A nanobody against a DUF3846 domain-containing protein

The surface covered by this nanobody brought together strand, helix and loop residues of a DUF3846 domain-containing protein from Bacillota. It was a chemically mixed patch, with aliphatic and aromatic side chains lying among polar and charged ones. All the structures and changes in binding described here were computed, not measured.

The target sequence was: MKCLLIRPGQQPEEAVISDDLQSIQRFLGGPVEAIPFSLDWAAILSNANGPFHEEAEPNRVHKGEMIYGPFLVVGAARTRYKSLNAEQMERYKDMFRLDGDGE

The starting nanobody was: QVQLVESGGGLVQTGDSLRLSCAASGRFFSINSMGWFRQAPGKERELVAAISSSGDDTYYADFAKGRFTISRDNAKNMLYLRMSSLKPEDTAVYYCAATSVLPDFDSEGWYQYWGQGTQVTVSS

Structure prediction before any mutation:
Amino acid sequence: MKCLLIRPGQQPEEAVISDDLQSIQRFLGGPVEAIPFSLDWAAILSNANGPFHEEAEPNRVHKGEMIYGPFLVVGAARTRYKSLNAEQMERYKDMFRLDGDGE
Amino acid sequence: QVQLVESGGGLVQTGDSLRLSCAASGRFFSINSMGWFRQAPGKERELVAAISSSGDDTYYADFAKGRFTISRDNAKNMLYLRMSSLKPEDTAVYYCAATSVLPDFDSEGWYQYWGQGTQVTVSS
């Protein structure tokens, strides 16, 4: 599935990952936590242990909470994840864009 | 980390009822779904029933419909499976499982945390 990858300190980048739990866990380095977007069919997939790991690097703030380590933004349906469409890809690139390159 | 511990298994006779319990402990994240799986000797592990974190949505495998009831007590972090009208075919190791991803997944591959299992044996 086509998704967005966001690493600490880096601009969002497009990625392709298998839509199975084992591949996503391997990529994120641990158990997966899903944070759905309230007004879109998409979710953040992050390492559920990130907030509790002393070496976890802070990444982005979302809804007032810090996300640690790399995370994915994926398309979502009621019972599965899927590729982001083109509009979603651009929306979430803009949402998680680091501001330091605007000057 | 989430830890899951099953209890309530044992040896029963055909037609009996049995209630399995699963205690969840450890670092709690938003658990989106919990479920019961079973694995009989020489067979693949299969979903028995699943329930959302709110308790509003449940799913049952066809063999469980009308005979088994999944429930949860969020105040005690407990998951239950009441099994009635038990048959020798229900003989298996029963596993409690949980996941922090989207609820209503029918696939065993989306459950992240697993208990050690409890043996249920139904004699004829």

Residues are numbered sequentially along each chain, not by an antibody scheme. Each mutant was made from the best design so far and compared with it, and a mutation was carried forward only if it improved the prediction.

Under F105D, the predicted affinity of the binder moved downward. The mutation replaced an aromatic ring in CDR3, the nanobody's third binding loop, with a short acidic side chain. Neither the starting design nor the mutant could be placed reliably on the target, so no contact explained the decline.

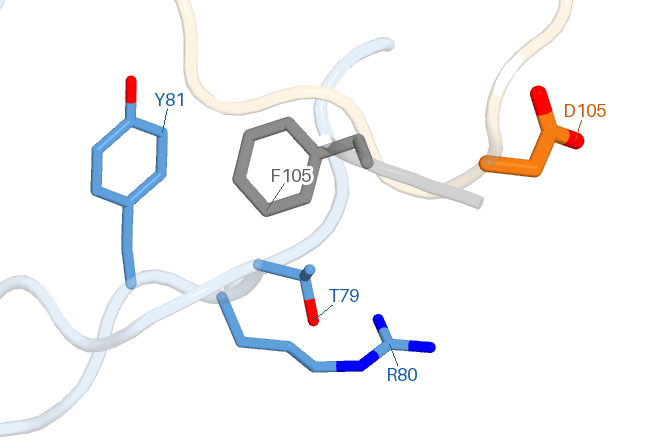
F105D with target Thr79, Arg80 and Tyr81, showing the old side chain in gray, the new one in orange and the target's residues in blue. Dashes in these pictures mark polar contacts in a single prediction; the description keeps to bonds found in a majority of the models.

The N32I mutant was predicted to bind about as well as the starting design. Here a polar amide in CDR1, the first binding loop, became a branched hydrocarbon. The binding arrangement remained uncertain with either residue, and the binder kept Asn32.

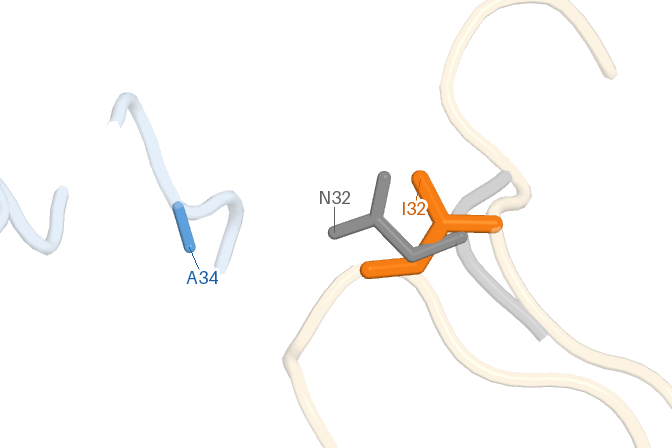
N32I, shown with target Ala34.

For R27F, computed affinity diminished relative to the start. This CDR1 mutation exchanged a long, positively charged side chain for an aromatic ring. With no dependable model of either complex, the loss could not be traced to a particular interaction, and Arg27 stayed.

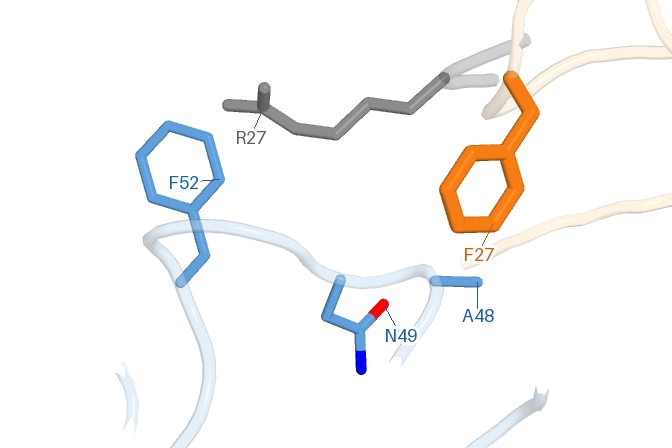
R27F, shown with target Ala48, Asn49 and Phe52.

Under D104S, the modelled affinity moved upward. The nanobody now took up a credible position on the target, with its new Ser104 in CDR3 resting against Thr79 in a target loop. Serine is smaller than aspartate and carries no charge, so it may have been easier to bring close to that loop, although the uncertain starting complex allowed no direct comparison. This mutant became the best design so far.

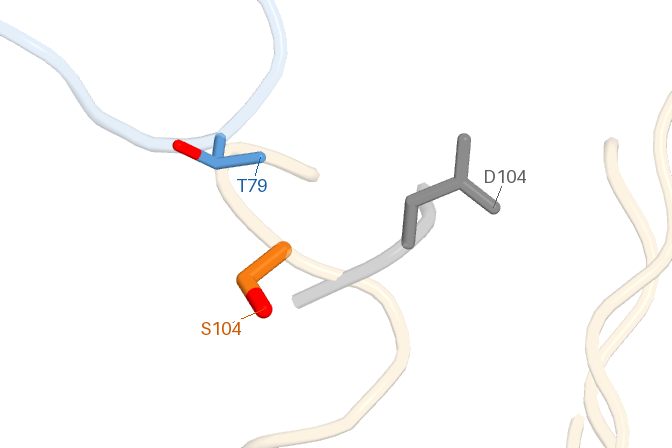
D104S, shown with target Thr79.

The P103L mutant was expected to bind about as well as the best design so far. Binder Pro103 in CDR3 had lain against target Arg80 and Tyr81 and shared a main-chain hydrogen bond with Thr79. Leucine touched the same residues without that bond. Nearby, the backbone of binder Val101 gained a hydrogen bond to target Tyr81, but Val101 lost contact with target Ala34, and binder Ser100 lost its bond to target Val32. The gains and losses may have cancelled, and proline was kept.

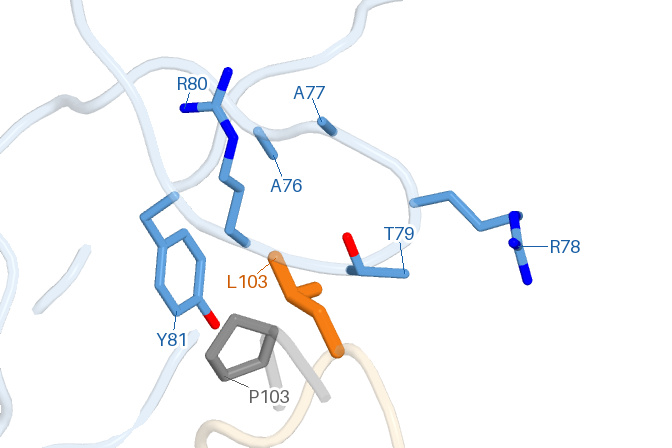
P103L, shown with the target segment from Ala76 to Tyr81.

For W110Y, predicted affinity diminished sharply. Trp110 in the binder's CDR3 had reached across target Asp19, Asp20, Leu21, Ile24 and Tyr81, whereas the tyrosine mutant had no trustworthy placement. Tyrosine is also aromatic, but its single ring probably could not cover the helical residues Leu21 and Ile24 and the strand residue Tyr81 as the broader indole of tryptophan did.

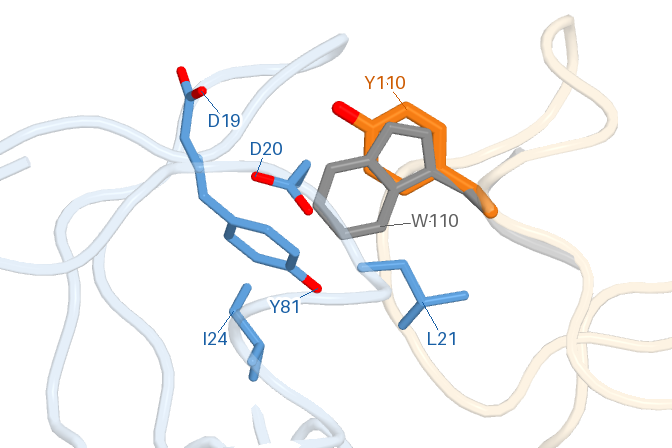
W110Y laid onto the earlier design's pose, with target Asp19, Asp20, Leu21, Ile24 and Tyr81.

The N32Y mutant was predicted to bind far less avidly than the best design so far. Binder Asn32 had made no lasting contact with the target, yet with tyrosine the complex became ill defined. The contacts did not explain this. Isoleucine had been neutral here, but in a design that was already poorly placed, so that result said little about what this position could tolerate in an established interface.

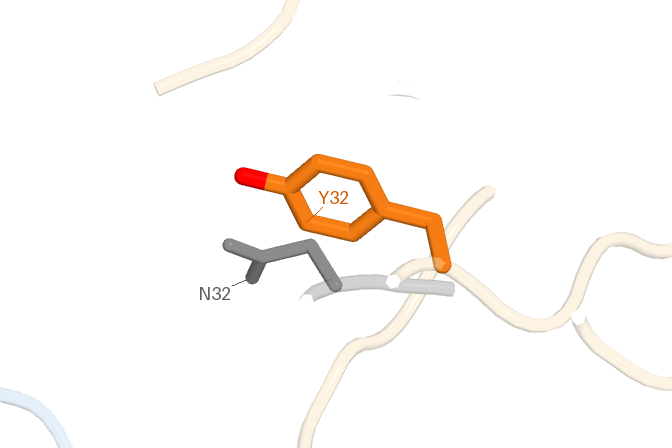
N32Y, with no target residue near enough to be drawn.

For S100G, computed affinity diminished. Binder Ser100 in CDR3 had been fastened to a target strand: its hydroxyl bonded to the backbone of Val32, it lay against Glu33, and its main chain bonded to that of Ala34. The glycine mutant found no settled position. Glycine can still form main-chain bonds, so the likelier costs were the missing hydroxyl and a more flexible loop.

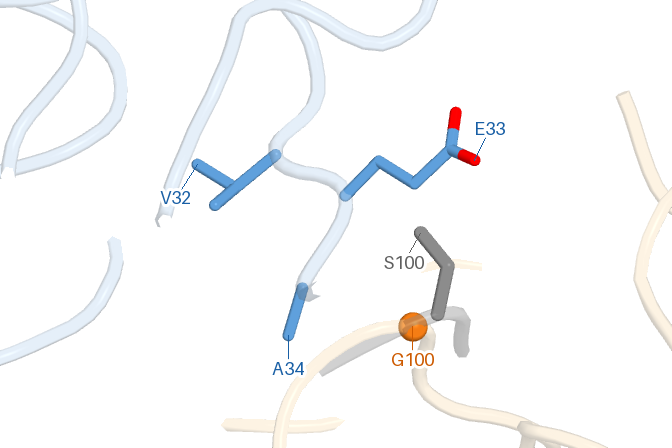
S100G, shown with target Val32, Glu33 and Ala34.

Under S104L, the predicted affinity moved downward. Binder Ser104 had sat against target Thr79, and with leucine there the nanobody could no longer be located with any assurance. Leucine is uncharged too, so removing the original aspartate's charge was apparently not sufficient. Small size or the hydroxyl of serine probably mattered as well.

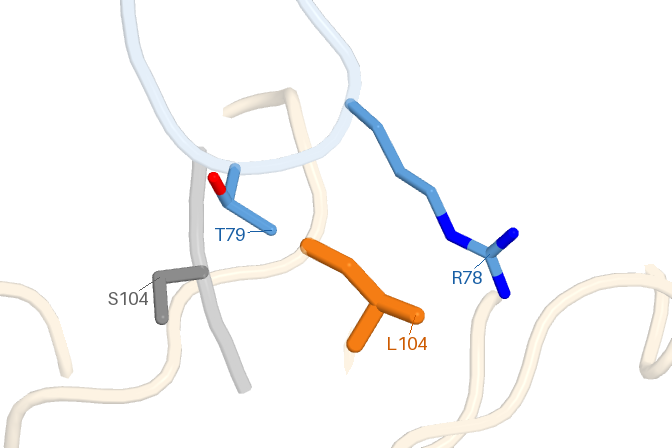
S104L, shown with target Arg78 and Thr79.

The P103F mutant was expected to bind less avidly than the best design so far. The fit of binder Pro103 along target Thr79, Arg80 and Tyr81 gave way to an uncertain complex. Since leucine had been tolerated, the loss of proline's ring was unlikely to be the whole cause. More plausibly, the rigid phenyl group was too bulky for this spot.

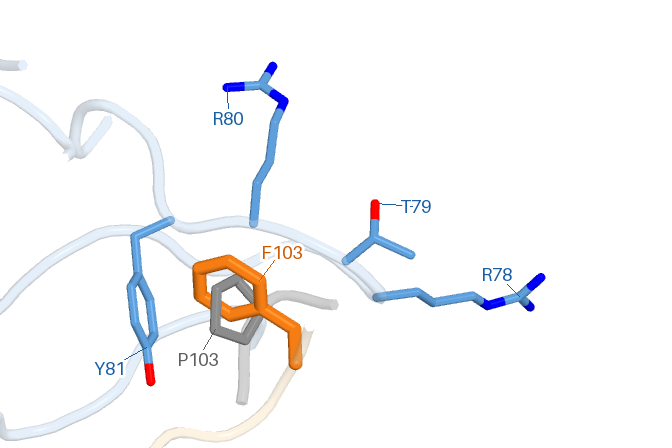
P103F, shown with target Arg78, Thr79, Arg80 and Tyr81.

For I31L, modelled affinity diminished. Binder Ile31 in CDR1 had only grazed target Glu33, and leucine made no persistent contact. The contact between binder Ser104 and target Thr79 also disappeared. These side chains are isomers that differ in where they branch, which suggested that a small change of shape in CDR1 could affect how CDR3 sat.

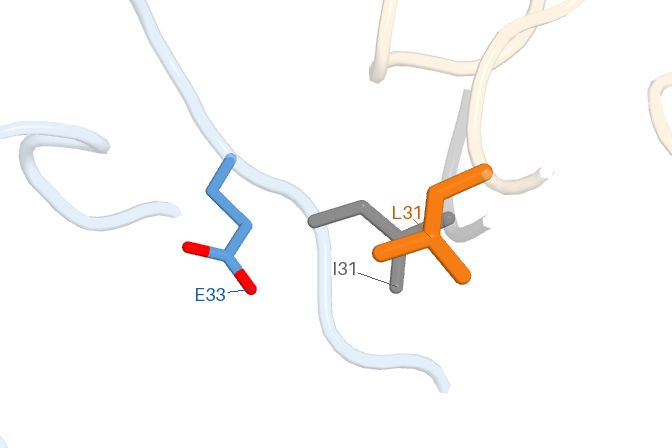
I31L, shown with target Glu33.

Under W110I, the computed affinity fell steeply. Where binder Trp110 had spanned the patch around target Leu21, Ile24 and Tyr81, isoleucine left no convincing binding arrangement. Together with the tyrosine result, this implied that neither a hydrophobic side chain nor an aromatic one was enough in itself, and that the patch favored the large, flat face of tryptophan.

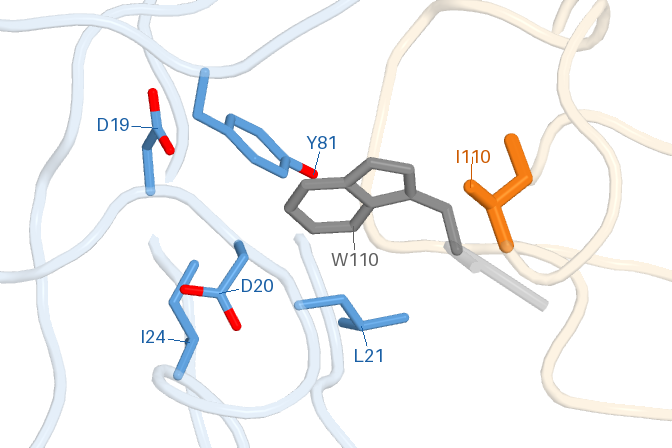
W110I, shown with target Asp19, Asp20, Leu21, Ile24 and Tyr81.

The V101L mutant was predicted to bind less avidly than the best design so far. Binder Val101 in CDR3 had nestled against target Val32 and Ala34, but the mutant could not be placed reliably. Leucine preserves the hydrophobic character while adding a carbon and moving the branch outward, so the space beside this strand probably suited the more compact valine.

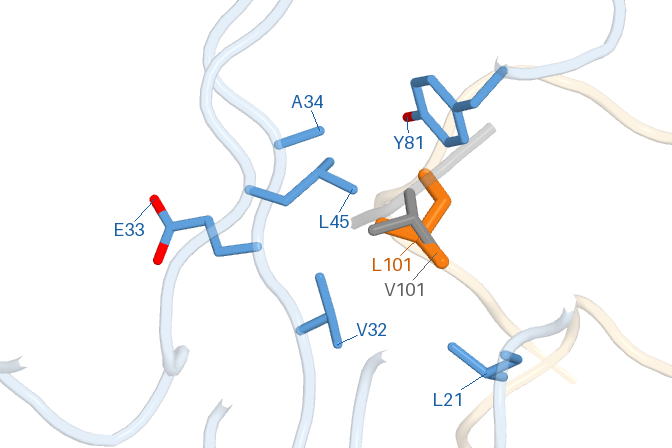
V101L, shown with target Leu21, Val32, Glu33, Ala34, Leu45 and Tyr81.

For S104Y, expected affinity diminished. Tyrosine offered a hydroxyl, as binder Ser104 had beside target Thr79, but at the far end of a large ring, and the nanobody's position became doubtful. Aspartate, leucine and tyrosine had now all fared worse than serine, consistent with a preference for a small, neutral residue.

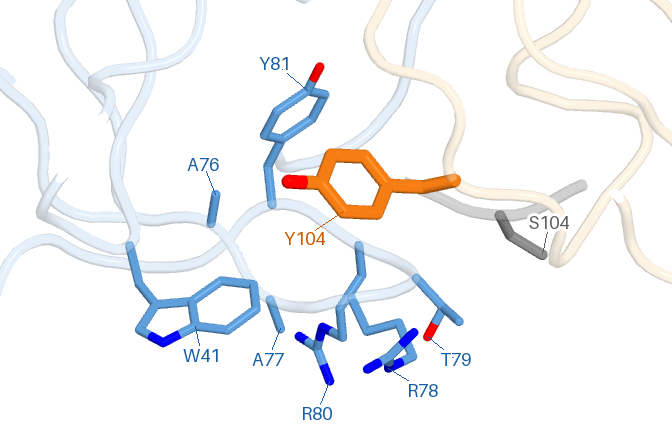
S104Y, shown with target Trp41 and the segment from Ala76 to Tyr81.

Under D106E, the predicted affinity moved upward. The mutation kept the negative charge at this CDR3 position and lengthened the side chain by one methylene group. Neither residue held a steady contact with the target, but the backbone of binder Val101 gained a hydrogen bond to target Tyr81. The benefit may therefore have come indirectly, through the shape of the loop. The best design so far now carried D104S/D106E.

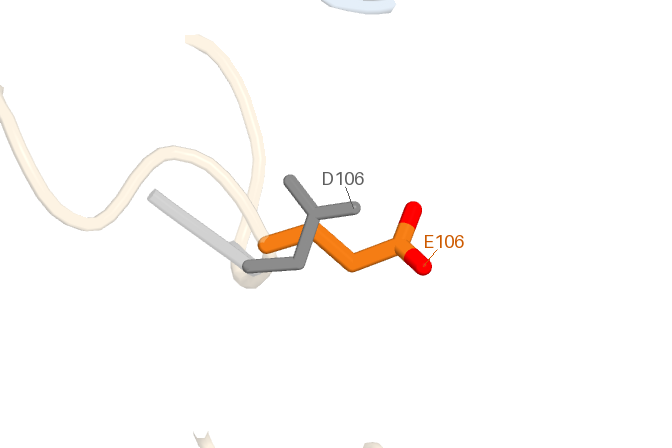
D106E, with no target residue close enough to appear.

The S100Q mutant was expected to bind far less avidly than the best design so far. Binder Ser100 had still been hydrogen bonded to the backbone of target Val32 and Ala34, and with glutamine no clear complex emerged. Glutamine can form hydrogen bonds, but its amide probably reached too far for so close an approach. With glycine also unfavorable, the position seemed to call for a short polar side chain.

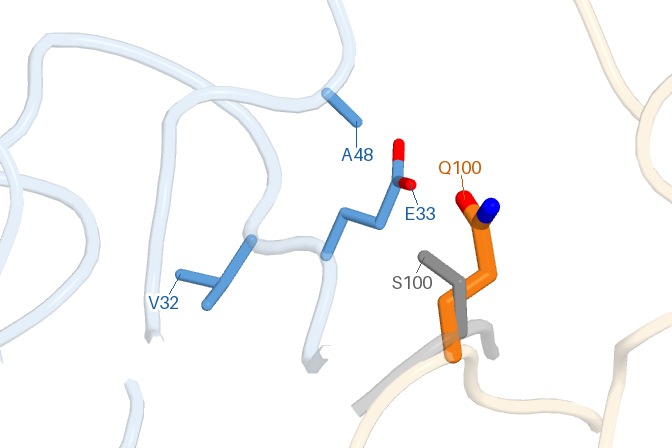
S100Q, shown with target Val32, Glu33 and Ala48.

For L102A, computed affinity improved. Binder Leu102 in CDR3 had merely brushed target Tyr81, and alanine did the same. Elsewhere, packing was lost between binder Val101 and target Tyr81, and between binder Gln112 and target Val32, so the contacts did not account for the gain. Trimming a little-used side chain may have let the loop settle more easily. L102A was carried forward with the two earlier mutations.

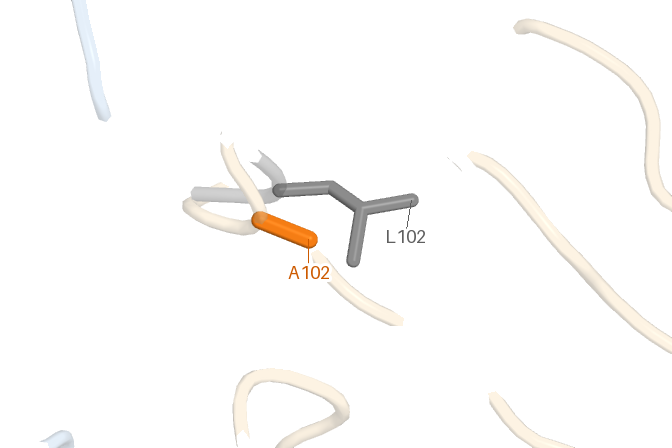
L102A, with no target residue within drawing range.

Under S107A, the modelled affinity dropped sharply. The hydroxyl of binder Ser107 in CDR3 had bonded to the backbone of target Thr79, whereas alanine could only lean against that residue. Binder Ser104 traded its contact with Thr79 for a hydrogen bond to the backbone of target Arg78, and binder Glu106 formed a salt bridge with the same arginine. These new interactions did not compensate, which suggested that the Ser107 bond was important in seating the loop. Serine was retained.

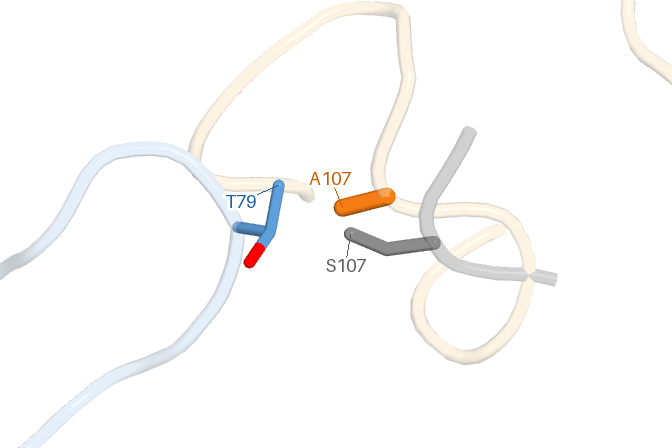
S107A, shown with target Thr79.

The best design overall was L102A/D104S/D106E. It was predicted to bind far better than the starting nanobody, although its modelled interface was only moderately certain.

Its sequence was: QVQLVESGGGLVQTGDSLRLSCAASGRFFSINSMGWFRQAPGKERELVAAISSSGDDTYYADFAKGRFTISRDNAKNMLYLRMSSLKPEDTAVYYCAATSVAPSFESEGWYQYWGQGTQVTVSS

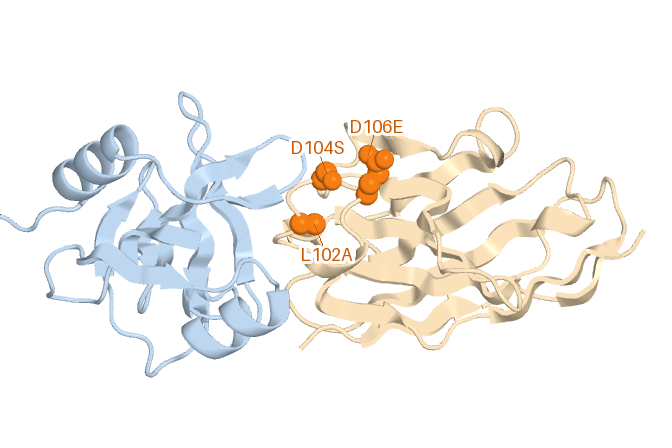
The whole final complex, with the target in pale blue, the binder in pale orange and the side chains changed by L102A/D104S/D106E as orange spheres.

Against this target, the predictions favored an interface carried mainly by CDR3. They called for tryptophan at binder position 110, spread over target Leu21, Ile24, Tyr81 and the adjoining aspartates, and for a compact valine at 101 against target Val32. Serines at binder positions 100 and 107 supplied short hydroxyl-bearing side chains that bonded to the backbone of target Val32 and Thr79, respectively. Position 103 accepted proline or leucine along target Thr79 to Tyr81. Binder Arg27 and Phe28 also lay against target Phe52, and binder Gln112 met target Leu21, Pro31 and Val32, though Phe28 and Gln112 were never varied.

Around those contacts, the predictions preferred serine at binder position 104, alanine at 102 and glutamate at 106, the last two with little or no direct contact. They disfavored extra bulk at 100, 101 and 104, aromatic replacements at 27, 32 and 103, a smaller side chain at 110, and removal of the hydroxyl at 100 or 107. Leucine at 31 and aspartate at 105 were also unfavorable. The favored binder paired one broad aromatic side chain with small residues that could approach the target's backbone closely.